# An antibody Fv against the ribonuclease P protein

Let's begin with the starting design, an antibody Fv whose heavy chain (HC) and light chain (LC) sit together on a mostly helical face of the ribonuclease P protein component from Pseudomonadota.

Here is the target: MDRLRKRRDFLAAARARKRAEQGLVLQARERGDNAPPRIGFTVTRKVGCAVERNRAKRRLRAAAAEVLSLAAKDGYDYVLIGRQATLTRSWPDLLTDLSRALAAVHGKGERTGHPSRPKRSDSGKDRPHG

Here is the starting design: VH: EVQLVQSGPELKKPGASVKVSCKASGYNFIGSLMNWVRQAPGQGLEWMGWIIVVLGKPTYADDFKGRFVFSLDTSVSTAYLQISSLKAEDTAVYYCERFEGPSNWGQGTLVTVSS VL: DIQVTQSPSSLSASVGDRVTITCITSTDILNNLNWYQQKPGKVPKLLISGASYLEPGVPSRFSGSGSGTDFTLTISSLQPEDVATYYCLQTVDAPLTFGQGTKVEIK

Here is the predicted structure of the unmutated complex.
């Protein structure tokens, strides 16, 4: 899966649809073309020191490989943003967070629908334990 | 009320196939991840893998790559475990487990493989 | 893969005793450890998540502690209904790994 590299593409994704979960934030931008999907990763100093940021980034890359590499849509740019909880969230919970975020940014549970603008309240209030 | 209701016990011969169902209710099935756990008679719990429901994407532990297949029918909120080319060592109770918030387990499905 | 070593494999104690079960992991898993109880003939039940979070409805005599590689489940005063096999599970990375179990009996 191709990587986002340009600052302008990260800025464009930041203005597009997003969903926050306990372990990450997903941004999804429709480009208006049919080119393959691209993915970017952002982990800021708010997450921790360099070692912690590198761990968070590795976990986000691995989660993206599990979830987005097969479900990412052509014509979309995605950005995964690390949070402090990215470091400590259990692996199944982190994958569930990304899966929920993906469903939200593409509409209610649909993976194959037409690109459209859902009118749902953005709520991450369902936080499982364990 | 969250419930996971599994299909009933199975008695099979070596070389046959079996499909265990796990019907979920009372929670957001689409936004969830379903674990599968095996317990051979008198033995401990063994993680088999999971399926990410929104993707229909399974992940298997190494010992369960090949003959074991996780699948879904999201229209009826049901997860499936299919085991092909059954061997005597596949005799076990197979559990489905919801892995979010309060953990919920199916009641287990005993699969007995006997010649 | 992360190895999880649970001890003891079995124990026998009197009602009212303090019971301690340990899990040691081959690598730092932070707090990503769950404890499960399986009573004879029953399905497993999650007692503790995140090393120390007591699940709703679980009696307060159960507690979990530890982080990193060393984890402990404690039953402060053993009751007859606590006869079960207890399992820990590391949840930091796939493949997920159960401990081999600790059978707890009365007497």
């Amino acid at each position: 899966m191709d990587r986002l590299r340009k600052r302008r593409d990260f800025l464009a994704a930041a203005r597009a649809r997003k969903r926050a979960e306990q372990g990450l934030v997903l941004q999804a931008r429709e480009r208006g073309d049919n080119a393959p999907p691209r993915i970017g990763f952002t982990v800021t100093r708010k997450v921790g020191c360099a070692v912690e940021r590198n761990r968070a980034k590795r976990r986000l890359r691995a989660a993206a490989a599990e979830v987005l590499s097969l479900a990412a849509k052509d014509g979309y740019d995605y950005v995964l943003i690390g949070r402090q909880a990215t470091l400590t969230r259990s692996w199944p919970d982190l994958l569930t967070d990304l899966s929920r975020a993906l469903a939200a940014v593409h509409g209610k549970g649909e993976r194959t629908g037409h690109p459209s603008r859902p009118k749902r309240s953005d709520s991450g209030k369902d936080r499982p334990h364990g | 009320e969250v419930q996971l209701v599994q299909s009933g016990p199975e008695l099979k011969k070596p070389g046959a196939s079996v499909k265990v169902s796990c019907k979920a209710s009372g929670y957001n099935f689409i936004g969830s991840l379903m674990n599968w756990v095996r317990q051979a008679p008198g033995q401990g719990l063994e993680w088999m893998g999971w399926i990410i429901v929104v993707l229909g994407k399974p992940t298997y532990a190494d010992d369960f790559k090949g003959r074991f297949v996780f699948s879904l029918d999201t229209s009826v909120s049901t997860a499936y475990l299919q085991i092909s080319s059954l061997k005597a060592e596949d005799t076990a109770v197979y559990y489905c487990e919801r892995f979010e918030g309060p953990s919920n387990w199916g009641q287990g499905t005993l699969v007995t493989v006997s010649s | 893969d992360i190895q999880v070593t649970q001890s003891p494999s079995s124990l026998s104690a009197s009602v009212g005793d303090r019971v301690t079960i340990t899990c040691i992991t081959s690598t730092d898993i932070l707090n990503n450890l769950n404890w499960y109880q399986q009573k004879p003939g029953k399905v497993p039940k999650l007692l503790i998540s995140g090393a120390s979070y007591l699940e709703p409805g679980v009696p307060s005599r159960f507690s979990g502690s530890g982080s990193g590689t060393d984890f402990t489940l404690t039953i402060s005063s053993l009751q007859p209904e606590d006869v079960a096999t207890y399992y820990c599970l590391q949840t930091v990375d796939a493949p997920l790994t159960f401990g081999q179990g600790t059978k707890v009996e009365i007497k």

Every structure and outcome I describe is computed, and none is measured. Numbering runs sequentially along each chain rather than following an antibody scheme. Binder residues carry HC or LC, and unmarked residues belong to the target.

The two chains meet around the target's W91 and P92. HC L33, HC W50, HC F99 and LC L96 all rest against P92, while LC T91 makes a backbone-to-backbone hydrogen bond with W91. To one side, CDR-H2 reaches V67, A71 and S99; to the other, CDR-L1 meets T88 and S90. Salt bridges join HC K57 to E66 and HC E100 to R100.

Each round alters the best design so far, which I call the reference.

## The first two heavy-chain loops

Round 1 is HC G31H, in CDR-H1, where the glycine's backbone hydrogen-bonds to the target's R100. The way I see it, this substitution is a predicted loss for binding. The variant cannot be placed reliably on the target, so I have no new contacts to describe. Perhaps a ring is too bulky for a spot where the backbone comes so close.

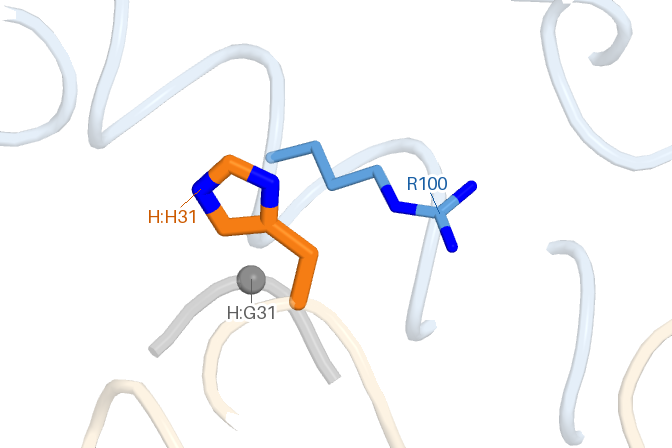
HC G31H beside the target's R100, with the old residue in gray, the new side chain in orange and the target in blue. Each close-up shows one of several predicted models, with close polar atoms joined by dashes; the discussion ignores those that don't recur across predictions.

Round 2 is HC I52R, in CDR-H2. The isoleucine just grazes V67, L95 and S99. With HC I52R, the binder is expected to bind less tightly. Its position is again uncertain, but I suspect these largely nonpolar surroundings are a poor home for a long, charged side chain. We keep the starting design.

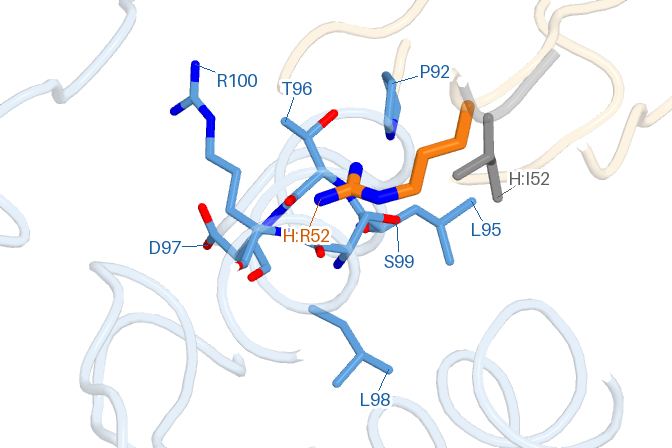
HC I52R, with the variant overlaid on the earlier pose, near target residues including L95, T96 and S99.

## The light-chain side

Round 3 is LC Y53R, in CDR-L2, where the tyrosine leans on H129 near the end of the target chain. The variant is compared with the reference, and its predicted binding is judged better, so it becomes the new reference. The arginine finds no consistent partner, and the binder shifts on the target. That repositioning may matter, but the contacts do not explain the gain.

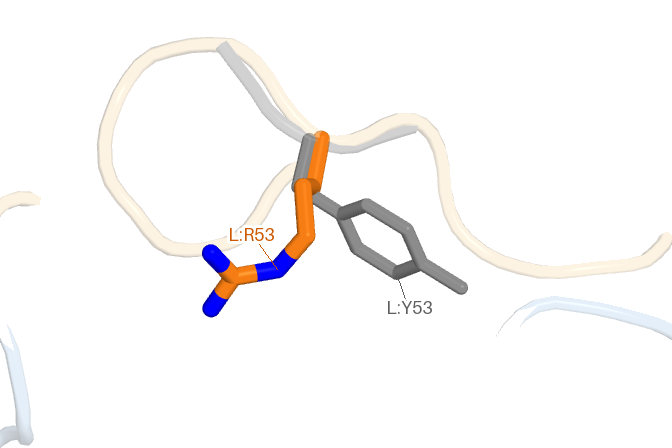
LC Y53R, with the old binder overlaid on the new pose and no target residue near enough to draw.

Round 4 is LC N32Y. This CDR-L1 asparagine lies against S90, in a short target loop. When LC N32Y is introduced into the reference, predicted binding is greatly weakened. No trustworthy arrangement emerges. Asparagine can tuck its small amide against a loop backbone, and a tyrosine ring probably needs more room than this site offers.

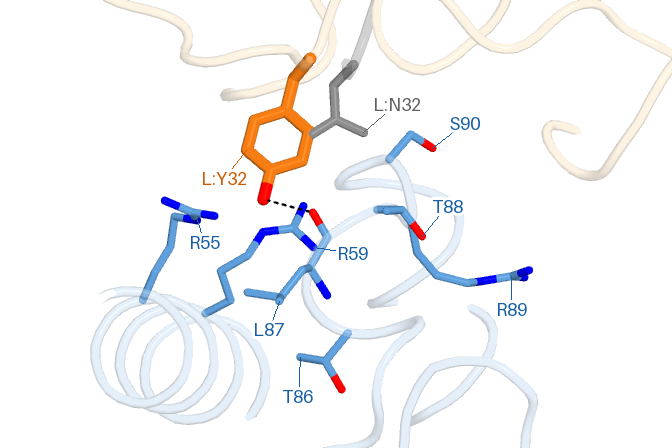
LC N32Y among target residues including T88, R89 and S90.

Round 5 is LC L96W, in CDR-L3, where the leucine presses against P92. The binder bearing LC L96W underperforms the reference by a wide margin in the prediction. Here too, the modelled complex is unreliable. Several binder side chains already share that proline, so a rigid indole may crowd them.

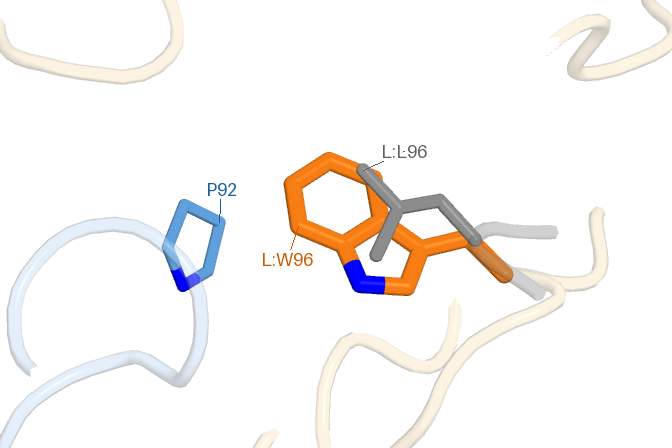
LC L96W next to the target's P92.

Round 6 is LC S49R, at a framework serine that has no regular contact with the target. I read this one as a predicted gain for binding, and we carry it forward alongside LC Y53R. The arginine just reaches D93. A positive charge near an aspartate could help, although the contact is faint and no salt bridge appears.

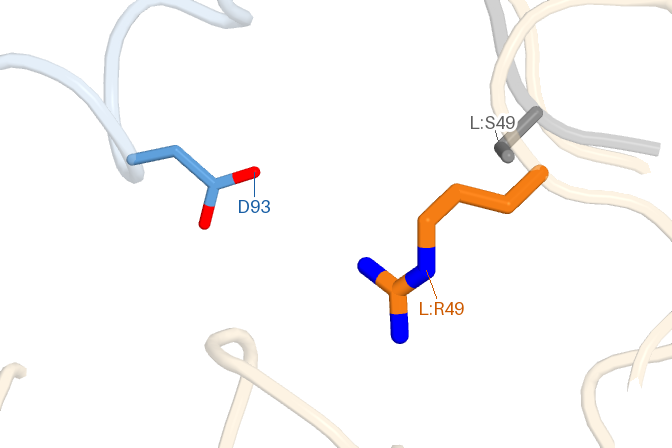
LC S49R near the target's D93.

## Across both chains

Round 7 is HC N28D+I52T. The CDR-H1 asparagine brushes R100 and E110, and the CDR-H2 isoleucine brushes E66, V67 and S99. With this pair, the binder is expected to bind much less tightly. The aspartate still only skims R100, the threonine has no lasting contact, and HC I30 leaves G109. I cannot divide the blame, though both replacements tried for HC I52 are consistent with a preference for a nonpolar side chain there.

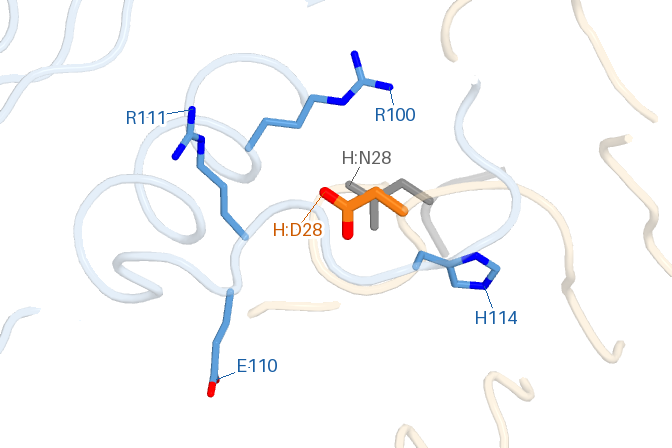
HC N28D with the target's R100, E110, R111 and H114.

Round 8 is LC L30N, in CDR-L1, where the leucine rests on T88. Set against the reference, the variant's predicted binding is judged worse. The asparagine hardly reaches T88, and HC I30 again loses G109. The likely cost is trading a nonpolar surface that covers the threonine for an amide with no evident partner.

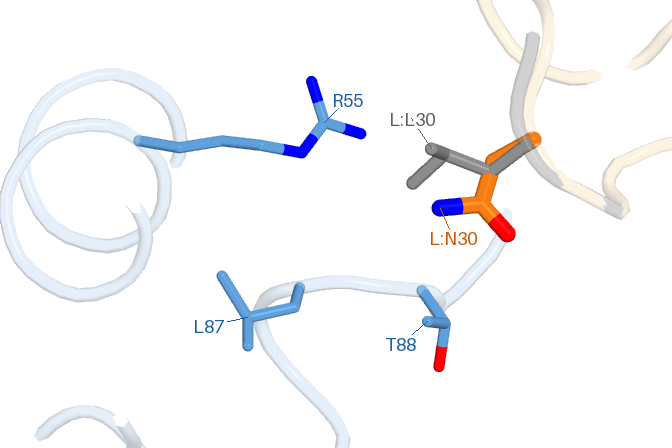
LC L30N beside the target's R55, L87 and T88.

Round 9 is LC A94M, at a CDR-L3 alanine in light contact with W91. When LC A94M enters the reference, modelled binding is sharply weakened. The methionine grazes both W91 and E66 without settling against either. Its extra length may be awkward so near the center, but such faint contacts do not account for so large a drop.

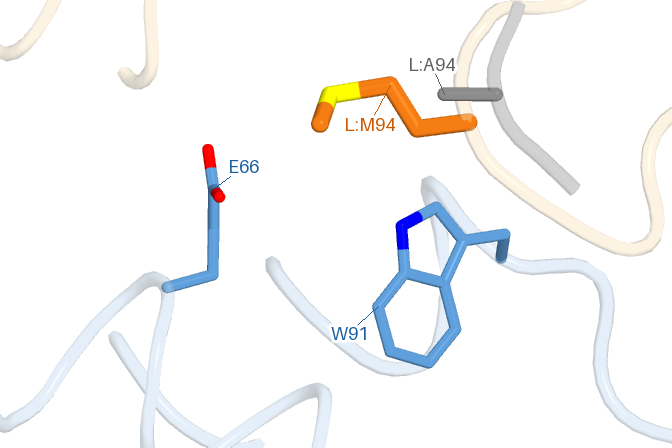
LC A94M with the target's E66 and W91.

Round 10 combines HC L33Y+LC T91N. The CDR-H1 leucine lies against P92 and L95, and the CDR-L3 threonine makes the backbone hydrogen bond with W91. The binder bearing both is predicted to fall far short of the reference.

The asparagine keeps that bond, and the tyrosine keeps P92 but gives up L95. LC L96 also loses P92, LC N32 loses its hydrogen bond to the S90 backbone, and HC I30 loses G109. New contacts from LC L30 to R55 and from the LC V92 backbone to R59 apparently do not compensate. I infer a disturbed fit around the proline, which either substitution could cause.

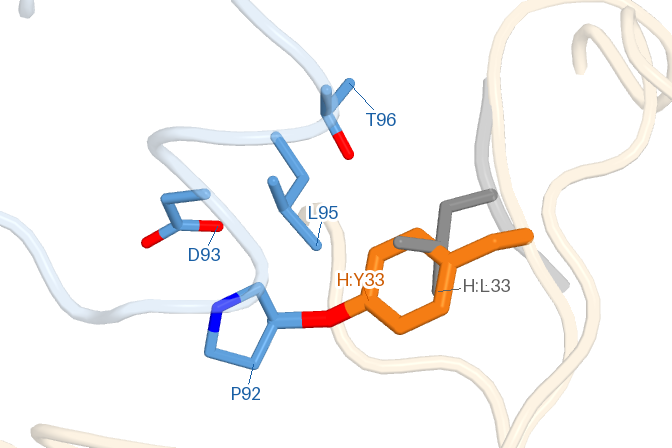
HC L33Y near the target's P92, D93, L95 and T96.

Round 11 is HC K57E+LC R49H. The CDR-H2 lysine forms a salt bridge with E66 and a hydrogen bond to its backbone, while the framework arginine skims D93. To my eye, the pair is a large predicted loss for binding.

The glutamate rests on L70 but makes neither bond to E66, and the histidine has no dependable contact, although LC L30 picks up R55. Placing one acid beside another is the obvious suspect. Still, this round also removes the arginine adopted in round 6, so both changes may contribute. The reference stays as it is.

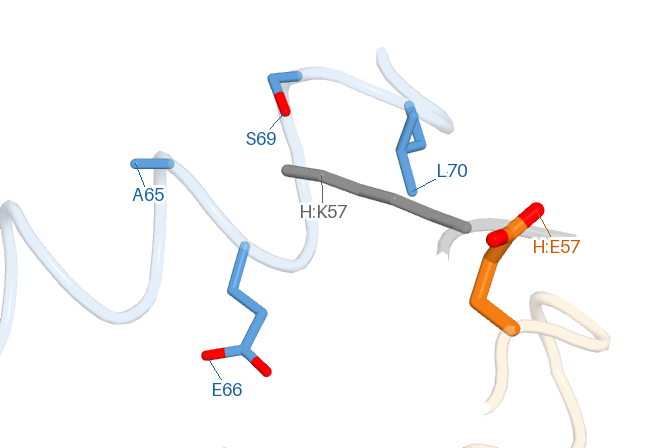
HC K57E beside the target's A65, E66, S69 and L70.

## The heavy chain against the helices

Round 12 is HC V54S, in CDR-H2, where the valine sits against S99. With HC V54S, the binder is expected to bind more tightly, and this becomes our reference.

The serine itself only brushes S99. Around it, HC I52 gains L95, LC L30 gains R55 and the LC V92 backbone bonds to R59, while HC L55 loses A71 and HC I30 loses G109. One possibility is that a smaller residue next to the bulky HC L55 lets the loop settle differently.

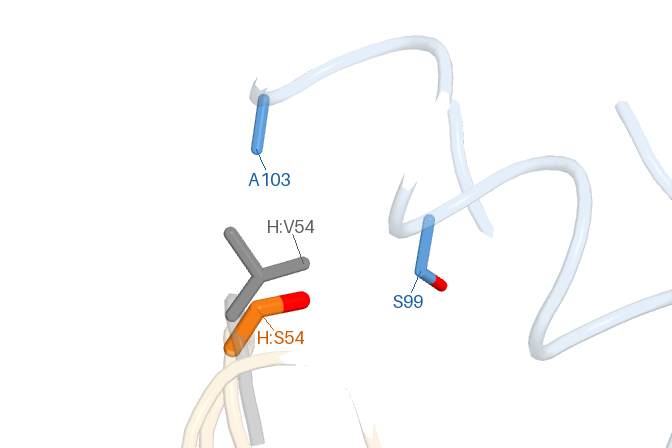
HC V54S near the target's S99 and A103.

Round 13 is HC S54V+L55A, which restores the valine and shortens its neighbor. Going in, the serine lightly touches S99 and the leucine rests on V67. In the comparison with the reference, predicted binding is judged better, so we keep both substitutions.

The valine now nestles among A71, S99 and L102, and the alanine still reaches V67. HC I52 trades L95 for E66 and V67, and HC L33 takes up L95. The gain comes despite losing the hydrogen bonds from the HC G31 backbone to R100 and from HC K57 to the E66 backbone.

This design differs from the round 6 reference only by HC L55A, so the net gain over that design belongs to the alanine. My inference is that valine and leucine together overfill this spot. Trimming either helps, and trimming the leucine lets the valine seat more fully.

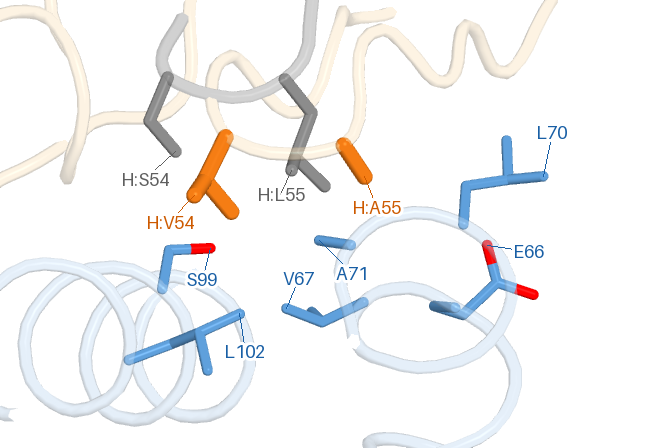
HC S54V+L55A among the target's E66, V67, L70, A71, S99 and L102.

Round 14 is HC G31R. The CDR-H1 glycine now lies in faint contact with T96, S99, R100 and A103. When HC G31R is introduced, predicted binding is greatly weakened. The arginine lies along R100, A103 and E110 and even forms a salt bridge with E110, but it also approaches the target's positively charged R19. Repulsion may contribute, though the earlier histidine result suggests that bulk is a problem in itself.

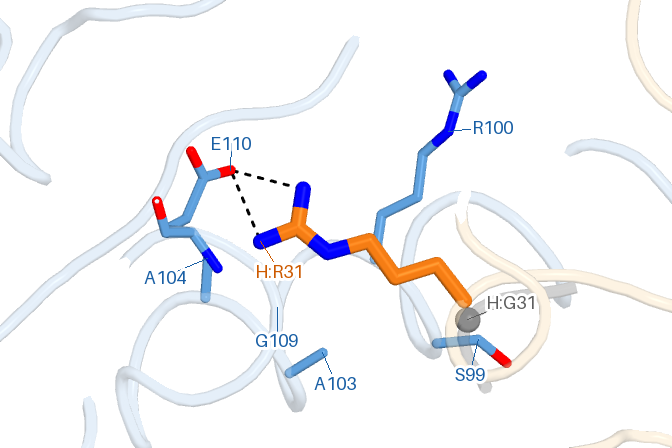
HC G31R among target residues including R100, A103 and E110.

## What this surface asks of a binder

The best design overall comes from round 13 and carries HC L55A+LC S49R+LC Y53R. It is predicted to bind far better than the starting design, with a confidently modelled interface.

Here is its sequence: VH: EVQLVQSGPELKKPGASVKVSCKASGYNFIGSLMNWVRQAPGQGLEWMGWIIVVAGKPTYADDFKGRFVFSLDTSVSTAYLQISSLKAEDTAVYYCERFEGPSNWGQGTLVTVSS VL: DIQVTQSPSSLSASVGDRVTITCITSTDILNNLNWYQQKPGKVPKLLIRGASRLEPGVPSRFSGSGSGTDFTLTISSLQPEDVATYYCLQTVDAPLTFGQGTKVEIK

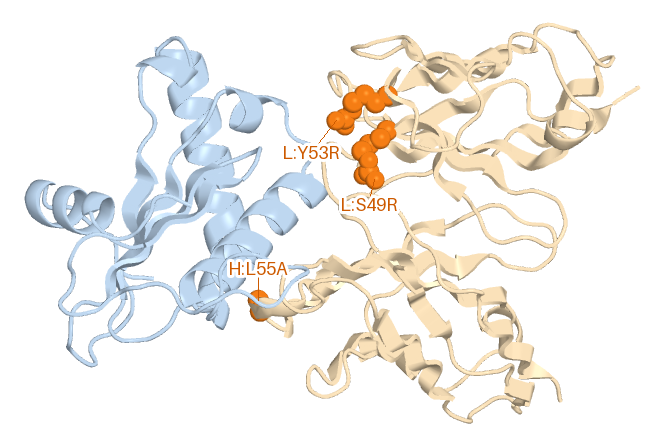
The final complex, with the target in pale blue, the binder in pale orange and the side chains that differ from the start as orange spheres.

The predictions favor a close-fitting nonpolar cradle around the target's W91, P92 and L95, built from HC L33, HC W50, HC F99 and LC L96 and secured by the backbone bond from LC T91. Against V67, A71 and L102, they favor compact nonpolar side chains: HC I52, HC V54 and HC A55. At T88 and S90, they favor the nonpolar LC L30 beside the small, hydrogen-bonding LC N32.

The favored design also pairs opposite charges, HC K57 with E66 and HC E100 with R100. Arginine is preferred at LC positions 49 and 53, though neither makes a firm contact that explains why.

What the predictions discourage is added bulk at HC G31, LC N32, LC A94 and LC L96, polar replacements for LC L30 or HC I52, and probably an acid facing E66. On this surface, they favor side chains that fit the available space over larger ones that merely touch more of the target.